Fitting a nanobody to a multi-ubiquitin domain-containing protein

A glutamate projects from a helix, its charge set among alanine and leucine side chains. Together with a neighbouring strand and several proline-bearing loops, this helix forms the site a nanobody is modelled to bind on a multi-ubiquitin domain-containing protein from Pseudomonadota. All structures and outcomes here come from computed predictions, not measurements.

Target sequence: MNTSVHESKQQKHAVHIKIDEVQYVLPSNEATGAELRALVPVPGDRDLWLDVHGPKDDILIRPESNYDVKSGSDFYTAPSTINPGGM

Starting nanobody: EVQLLESGGGEVQPGGSLRLSCAASGFTFDYFAESWYRQAPGKQREWVSTISYYGGTYYAESVKGRFTISRDNAKNTLYLQMSSLRAEDTAVYYCAKHVLLPDGEVYILNIYWGQGTLVTVKP

Here is the predicted structure of the unmutated complex.
């Protein structure tokens, strides 16, 4: 019953990520920002960010947006009143 | 024997209100988040709203200010209060539970789905 979701022609792939240094395996590379943010077990007004690694600014993950999540992605949370990318 | 049963769908005039319910049974494990999704005819399933275990709520832009997600833990029931309904809200609405199960040093995300309840907003 919990596997009743019809498999679509568009392939979905399990991905391995980290959020705040905790490792997760997601059943699909497609996830909304809200779904990713909900994995973090803390309450309140924290935003989720993708750590880009390198000179580019980190990316704010918007709850309402859908993302193609790549294995090996590193995410972190930070208070919504702070811009953790150093900007 | 995990079961999620949505109810509360039906036909409503534009501007009307409905409250959807999702009753859960048979869960022997904790879940960290609960969500509503919807799928209109001929379209892909779209995320509507999520409530986290710690009470954070999130909404799709198209429903912000009109829909409210909530839960009653004593009844093991998730709700979606829908107000100011529009024709574009017509869809089958699904609830889902997001479960993290540990496997060694990682957490494995599983998603459990309900059967859906139809909401029709008359033109």
């Amino acid at each position: 019953m919990n596997t009743s979701v019809h498999e679509s022609k568009q392939q979905k792939h399990a991905v391995h990520i980290k959020i705040d240094e905790v490792q997760y395996v997601l059943p699909s590379n497609e996830a909304t920002g809200a779904e990713l943010r909900a994995l973090v077990p803390v309450p309140g007004d924290r935003d989720l960010w993708l750590d880009v690694h390198g000179p580019k600014d980190d990316i704010l993950i918007r709850p309402e947006s859908n993302y193609d999540v790549k294995s090996g992605s590193d995410f972190y949370t930070a208070p919504s009143t702070i811009n953790p990318g150093g900007m | 024997e995990v079961q999620l049963l949505e109810s509360g769908g039906g036909e409503v005039q534009p501007g009307g209100s409905l409250r959807l319910s999702c009753a859960a049974s048979g869960f022997t494990f904790d879940y960290f988040a609960e969500s509503w999704y919807r799928q209109a005819p001929g379209k892909q399933r779209e995320w509507v709203s999520t409530i986290s275990y710690y009470g954070g709520t999130y909404y799709a832009e198209s429903v912000k200010g009109r829909f409210t997600i909530s839960r009653d833990n004593a009844k093991n029931t998730l709700y979606l209060q829908m107000s100011s309904l529009r024709a574009e809200d017509t869809a089958v609405y699904y609830c889902a539970k997001h479960v993290l199960l540990p496997d060694g040093e990682v957490y494995i995300l599983n998603i459990y789905w309900g059967q859906g309840t139809l909401v029709t907003v008359k033109p």

Numbering is sequential along each chain and follows no antibody scheme. Target residues are marked as such, and all others belong to the nanobody.

At the start, Y107 and A-chain neighbours aside, CDR3 lies along the target's strand, with backbone hydrogen bonds from Y107 to target Q23 and V25 and from L109 to target V25. F32, S52, Y58 and framework W47 rest against the helix, framework Y37 hydrogen-bonds to the glutamate, target E35, and Y54 reaches the loop at target P41. This design is the first current lead.

What happens when F32M in CDR1, S52N and Y58L in CDR2, and H98T in CDR3 come together? Predicted affinity falls sharply, and the variant cannot be placed reliably. All the original residues face the helix: F32 at target A38 and L39, S52 at target A38, Y58 at target A34 and R37, and H98 marginally at target E35. No one edit can be blamed.

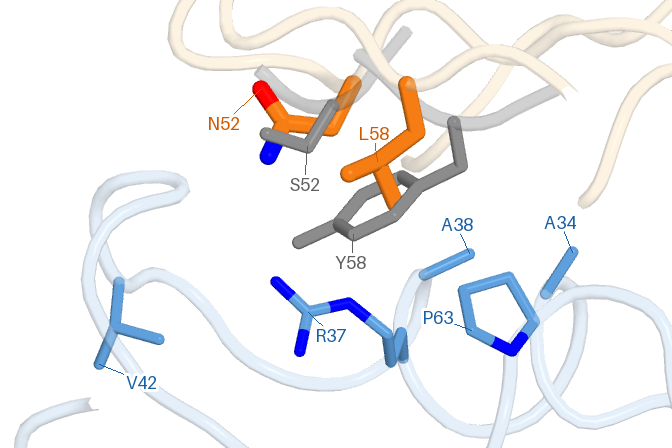
Y58L and S52N near target A34, R37, A38 and P63, with old side chains gray, new ones orange and target residues blue. Here and below, any dashes link polar atoms that lie close in one sampled model; the description keeps to bonds found in a majority of the models.

How does V106N, in CDR3, fare? It is expected to hurt badly. Valine lies against target Q23 and V25, whereas asparagine keeps only the Q23 contact. The two are similar in size, so the likely loss is valine's nonpolar, branched shape, which suits an extended strand.

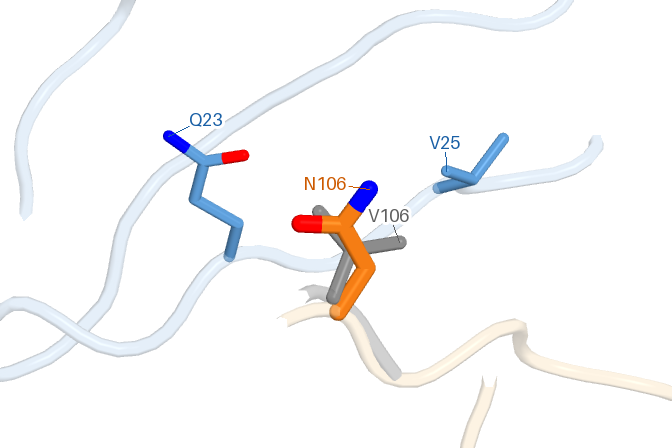
V106N beside target Q23 and V25.

What about L109M, further along CDR3? Predicted affinity falls. Methionine keeps the backbone hydrogen bond to target V25 and, like leucine, touches target L26, P27 and L39, so the contacts do not explain the drop. Its longer, more flexible chain may fit less easily.

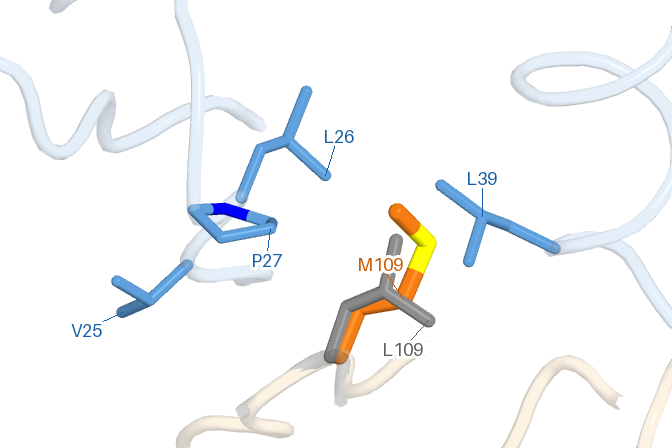
L109M among target V25, L26, P27 and L39.

What follows from Y58E, V106Q, I108P and Y112F? Predicted affinity falls steeply, with no dependable complex. The variant removes the ring lying on target A34, R37 and P63 and makes position 106 polar. It also replaces I108, which touches target V25, with a proline that could distort the paired strand. Any of these could matter, while Y112 has no lasting contact to lose.

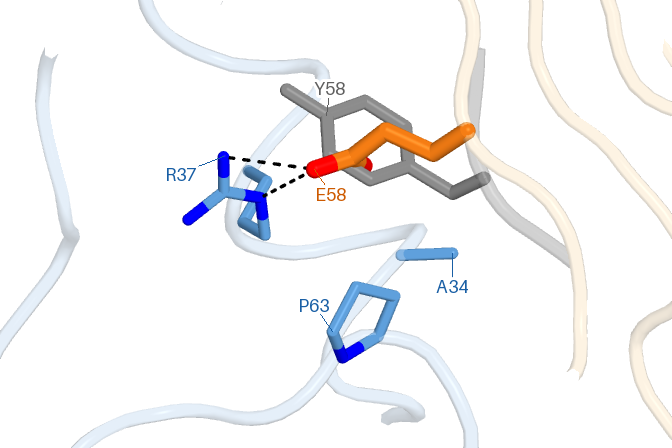
Y58E beside target A34, R37 and P63.

How do F32L, Y54K, Y107W and L109I work out? Together they are expected to hurt greatly, and no trustworthy pose emerges. Y107 and L109 hold the strand pairing, with the tyrosine ring against target V22 and Y24, so reshaping them may disturb it. Yet the side chains facing target A38 and P41 change too, leaving the cause open.

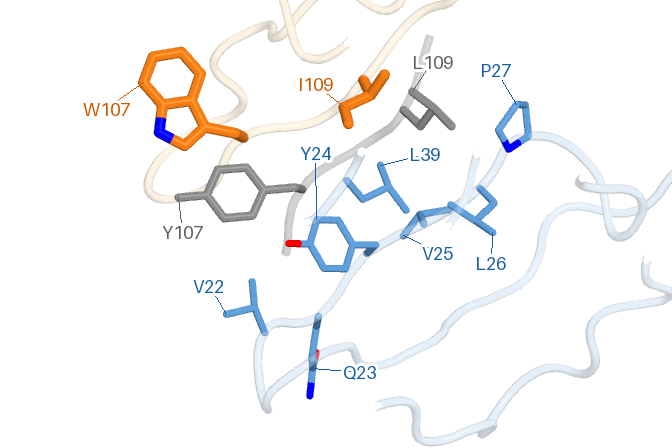
L109I and Y107W laid onto the earlier design's pose, beside target V22 to P27 and L39.

What does L100W do in CDR3? It sends predicted affinity far down. Leucine bridges target Y24 on the strand and target L39 on the helix, but with tryptophan the nanobody finds no convincing placement. Both side chains are hydrophobic, which suggests that the indole is too bulky for this space.

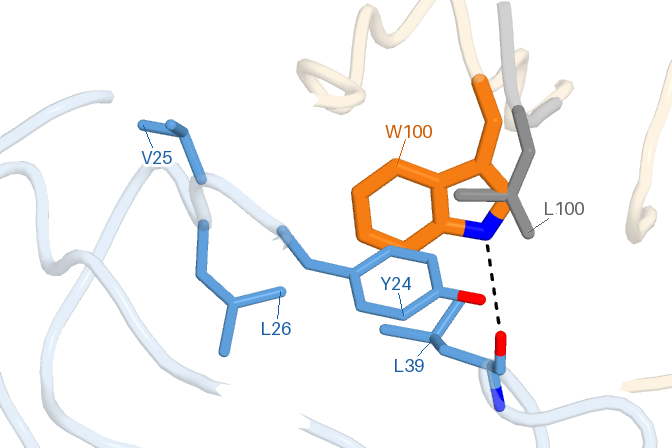
L100W near target Y24, V25, L26 and L39.

Where do F32M, Y54D, E105V and L109F leave the design? Predicted affinity falls, and the pose shifts. M32 moves from the helix to target P41, D54 loses the loop, and V105 gives up a faint touch on target Q23. F109 keeps its backbone bond but trades target P27 for E35. H98 and I111 gain helix contacts, while Y58 leaves target A34 and P63. The rearrangement apparently costs more than it returns.

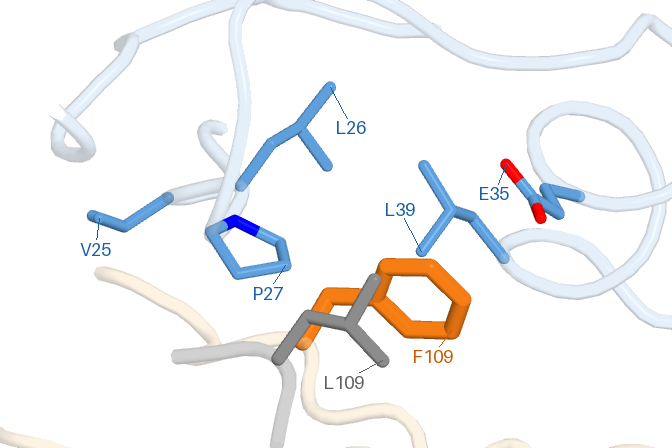
L109F among target V25, L26, P27, E35 and L39.

What is the effect of Y54T alone? Predicted affinity stays about level. Tyrosine hydrogen-bonds to the backbone of target P41 and lies along target P41 to P43, whereas threonine makes no persistent contact. Those loop contacts therefore seem dispensable, though the edit is not kept.

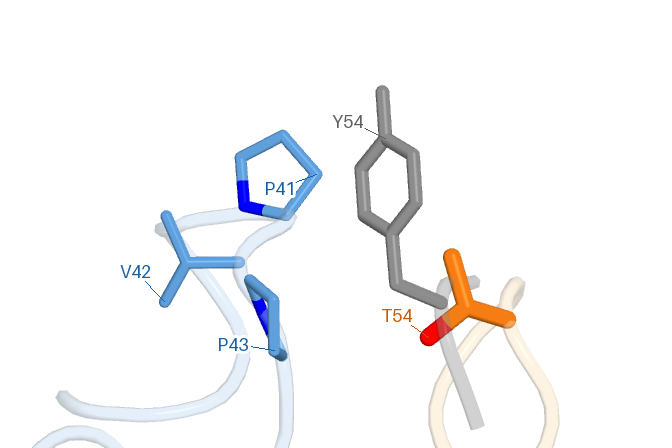
Y54T beside target P41, V42 and P43.

And Y54R? This edit is expected to hurt. Arginine still touches target P41 but lacks the hydrogen bond, and the nanobody shifts, taking V106 off target V25. Since threonine gives up the loop harmlessly, the cost probably comes from accommodating arginine's length or charge.

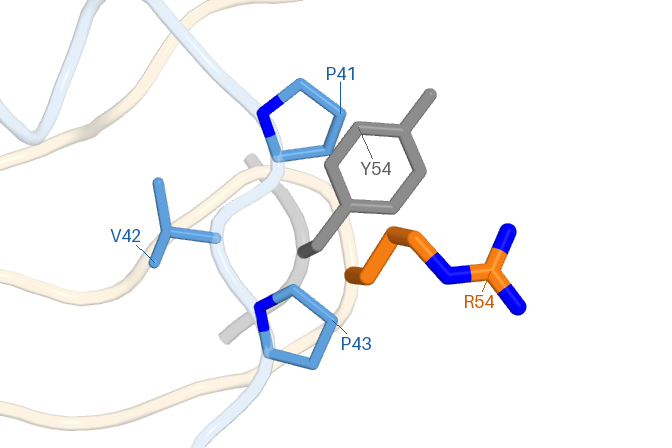
Y54R beside target P41, V42 and P43.

What comes of Y54T, Y58W, L109A and I111V? Predicted affinity hardly moves, so the current lead stands. In a shifted pose, T54 and W58 hydrogen-bond to the backbone of target V42 and G44, respectively. However, W58 lacks tyrosine's contacts with target A34 and P63, A109 retains only its backbone bond, and L100 leaves target L39. Position 111 remains unengaged. Gains and losses may cancel.

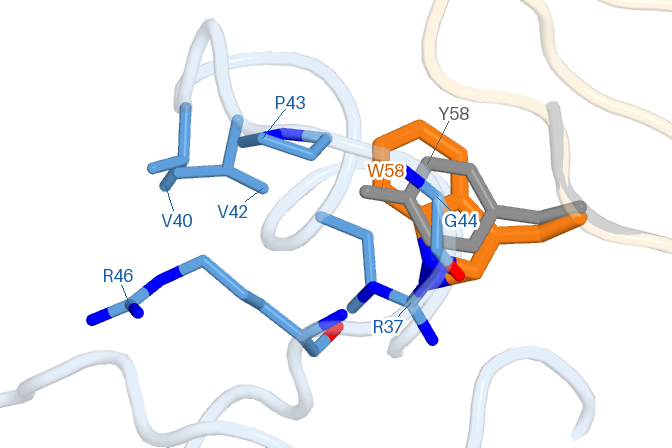
Y58W near target R37, V42 and G44, with the old binder laid onto the new pose.

How does L109A fare by itself? Predicted affinity rises, and this variant becomes the current lead. Alanine keeps the backbone bond to target V25 and the contact with target L26, giving up target P27 and L39. Lost contacts do not explain a gain, but a smaller side chain may let the paired strands settle together more comfortably.

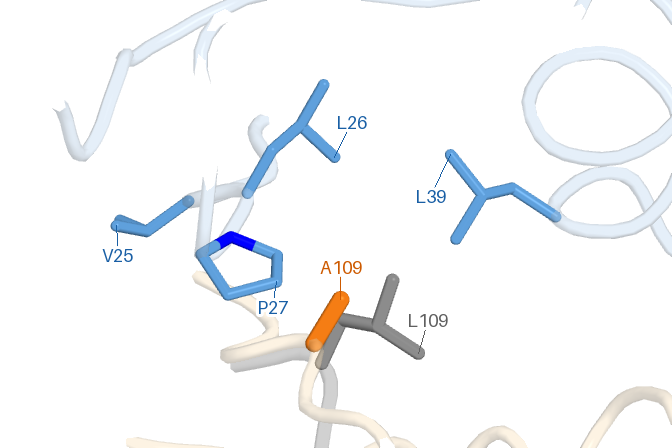
L109A among target V25, L26, P27 and L39.

With A109 in place, what do G56D, Y58W, H98W and N110E do? They are expected to help, and all are carried into the current lead. D56 adds a hydrogen bond to the backbone of target G44, and W58 covers target A34, R37 and P63 as tyrosine does. Where histidine only rests against target E35, W98 also hydrogen-bonds to it and reaches target P27. E110 loses a marginal contact with that proline.

Nearby, S35 gains a hydrogen bond to target E35, Y37 closes against the same glutamate, and T50 meets target A34. Supplying the carboxylate with hydrogen-bond donors is a plausible source of the gain, though no edit is isolated.

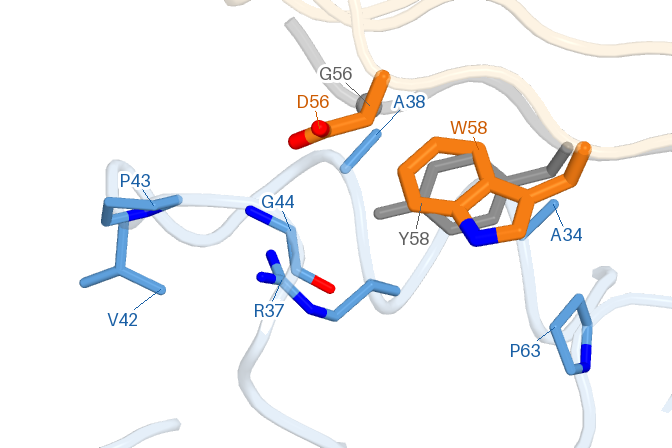
Y58W and G56D near target A34, R37, G44 and P63.

What happens with F32Y, L100N, Y107T and A109F? Predicted affinity falls. Y32 only grazes the helix, N100 lets go of target Y24 and L39, and T107 loses target V22 and the backbone bond to target Q23. F109 reaches target Y24 and L39, but V106 slips off the strand. Thinner coverage of that strand may be responsible.

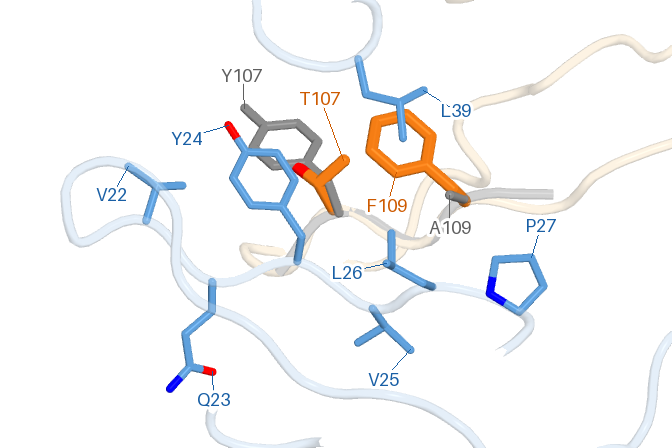
A109F and Y107T beside target V22 to P27 and L39.

How do D56S, W98I, I108V and A109V compare with the current lead? Predicted affinity is about the same, and they are not kept. S56 and I98 lose the hydrogen bonds to target G44 and E35, V108 only brushes target V25, and F32 leaves the helix. In return, V109 spreads over target Y24 to P27 and L39, while I111 and W113 form backbone bonds with target E7 and V5. These gains may offset the losses.

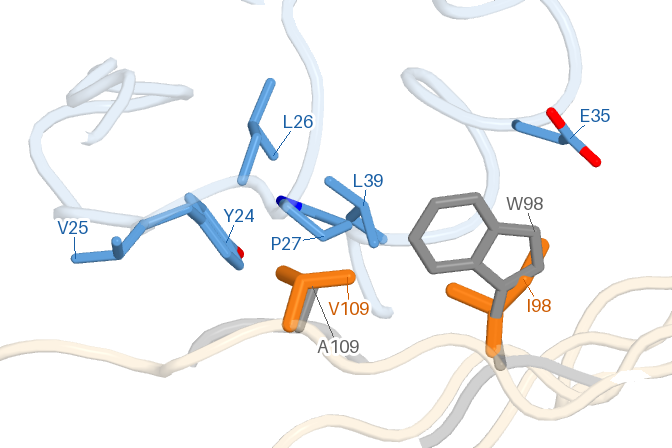
A109V and W98I near target Y24 to P27, E35 and L39.

What does F32Y do alone? It is expected neither to help nor to hurt. With the added hydroxyl, the ring loses its hold on target A38 and L39, while W98 picks up target L39, and Y37 and D56 settle against target T32 and G44. The phenylalanine's contacts appear replaceable, but F32 stays.

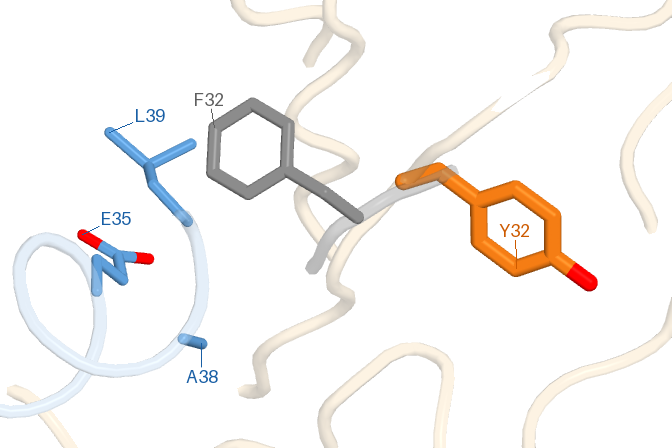
F32Y beside target E35, A38 and L39.

And if F32Y comes with Y54T, V106I and I111V? Predicted affinity again holds steady, leaving the current lead unchanged. Y32 skims the helix, T54 keeps target P41, and V111 sits more firmly on target P27. I106 touches target Q23 and Y24, as valine now does, consistent with a preference for a branched, nonpolar side chain there.

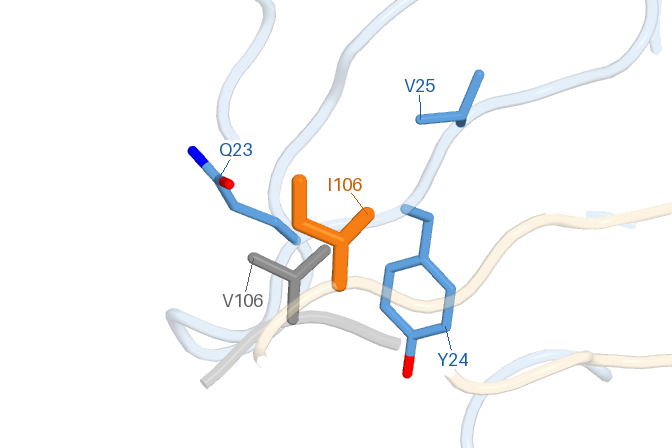
V106I beside target Q23, Y24 and V25.

What is the result of I111D, near the end of CDR3? Predicted affinity falls a long way. Isoleucine only brushes target P27, and aspartate has no stable contact, so direct contacts explain little. The pose shifts, however: G104 and V106 now form backbone bonds with target V25, W98 leaves target P27, and L100 leaves target L39. A nonpolar residue at 111 may support the CDR3 shape that keeps the strands in register.

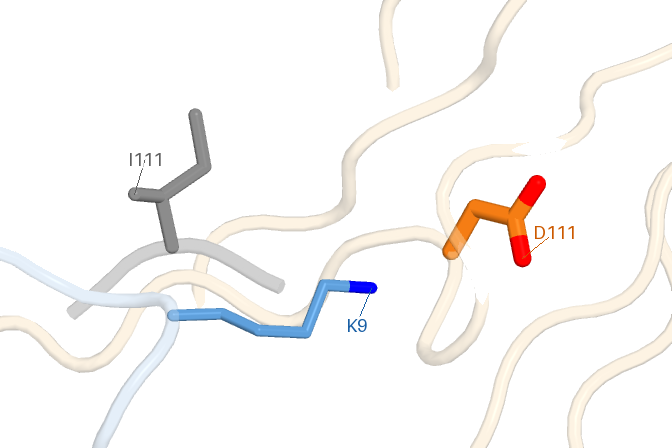
I111D and target K9, with the old binder laid onto the new pose.

How do F32K, A33Y, Y54V and W58L turn out? They are expected to hurt severely. Y33 gains contact with target A38 and V40, including a hydrogen bond to the latter's backbone. But K32 hardly reaches the helix, V54 leaves the loop, and L58 keeps only target R37. The nanobody shifts, and S35 loses its bond to target E35. The new contacts seem a poor trade for the earlier fit on the helix.

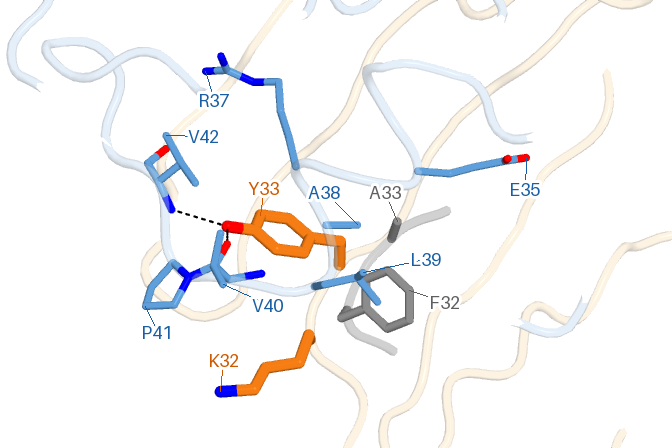
A33Y and F32K near target E35, A38, L39 and V40.

What about T50K, D56R, W98F and A109W? Predicted affinity falls heavily, with no reliable pose to inspect. Long, positive side chains replace short ones facing target A34 and G44, phenylalanine cannot donate tryptophan's hydrogen bond to target E35, and a bulky ring replaces alanine beside target L26. Crowding is plausible, but the effects cannot be separated.

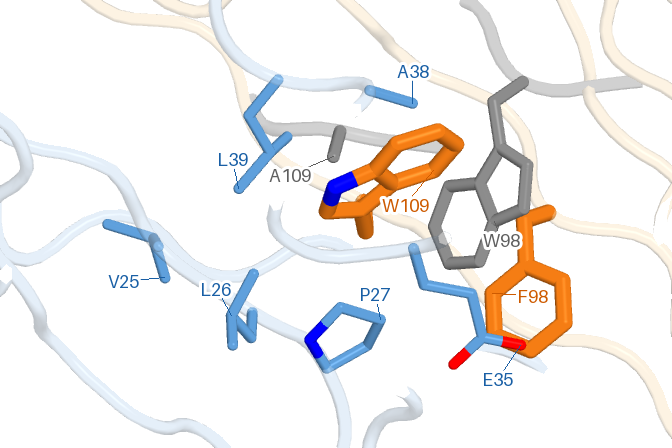
A109W and W98F near target V25, L26, P27, E35 and L39.

The best design overall carries G56D, Y58W, H98W, L109A and N110E. Its predicted affinity is far above that of the start, although its interface is modelled with only moderate confidence.

Final nanobody: EVQLLESGGGEVQPGGSLRLSCAASGFTFDYFAESWYRQAPGKQREWVSTISYYGDTWYAESVKGRFTISRDNAKNTLYLQMSSLRAEDTAVYYCAKWVLLPDGEVYIAEIYWGQGTLVTVKP

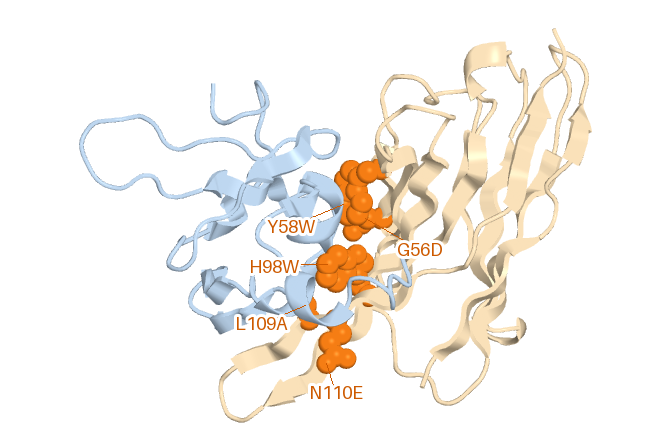
The whole final complex, with the target pale blue, the binder pale orange and side chains that differ from the start as orange spheres.

The predictions favor a binder that pairs with the target's strand while covering its helix. Along the strand, this means backbone bonds from positions 107 and 109 to target Q23 and V25, a branched, nonpolar residue at 106 and a small one at 109, where alanine does best. L100 spans target Y24 and L39, and isoleucine or valine suits 111. Y107 is retained, though it is never tested alone.

On the helix, the favored design surrounds target E35 with hydrogen-bond donors at 35, 37 and 98 and lays W47 and W58 over target A34 and P63, with D56 reaching target G44 in the adjoining loop. The evidence for D56, W58, W98 and E110 is collective, and a variant lacking D56 and W98 does about as well. There is also latitude for tyrosine at 32 and threonine at 54.

Single edits argue against asparagine at 106, tryptophan at 100 and aspartate at 111, and less strongly against methionine at 109 and arginine at 54. Proline within the paired strand and large rings at 109 are suspect from combined edits only. Overall, the predictions appear to favor side chains that fit without disturbing the pose, even when they touch less of the target.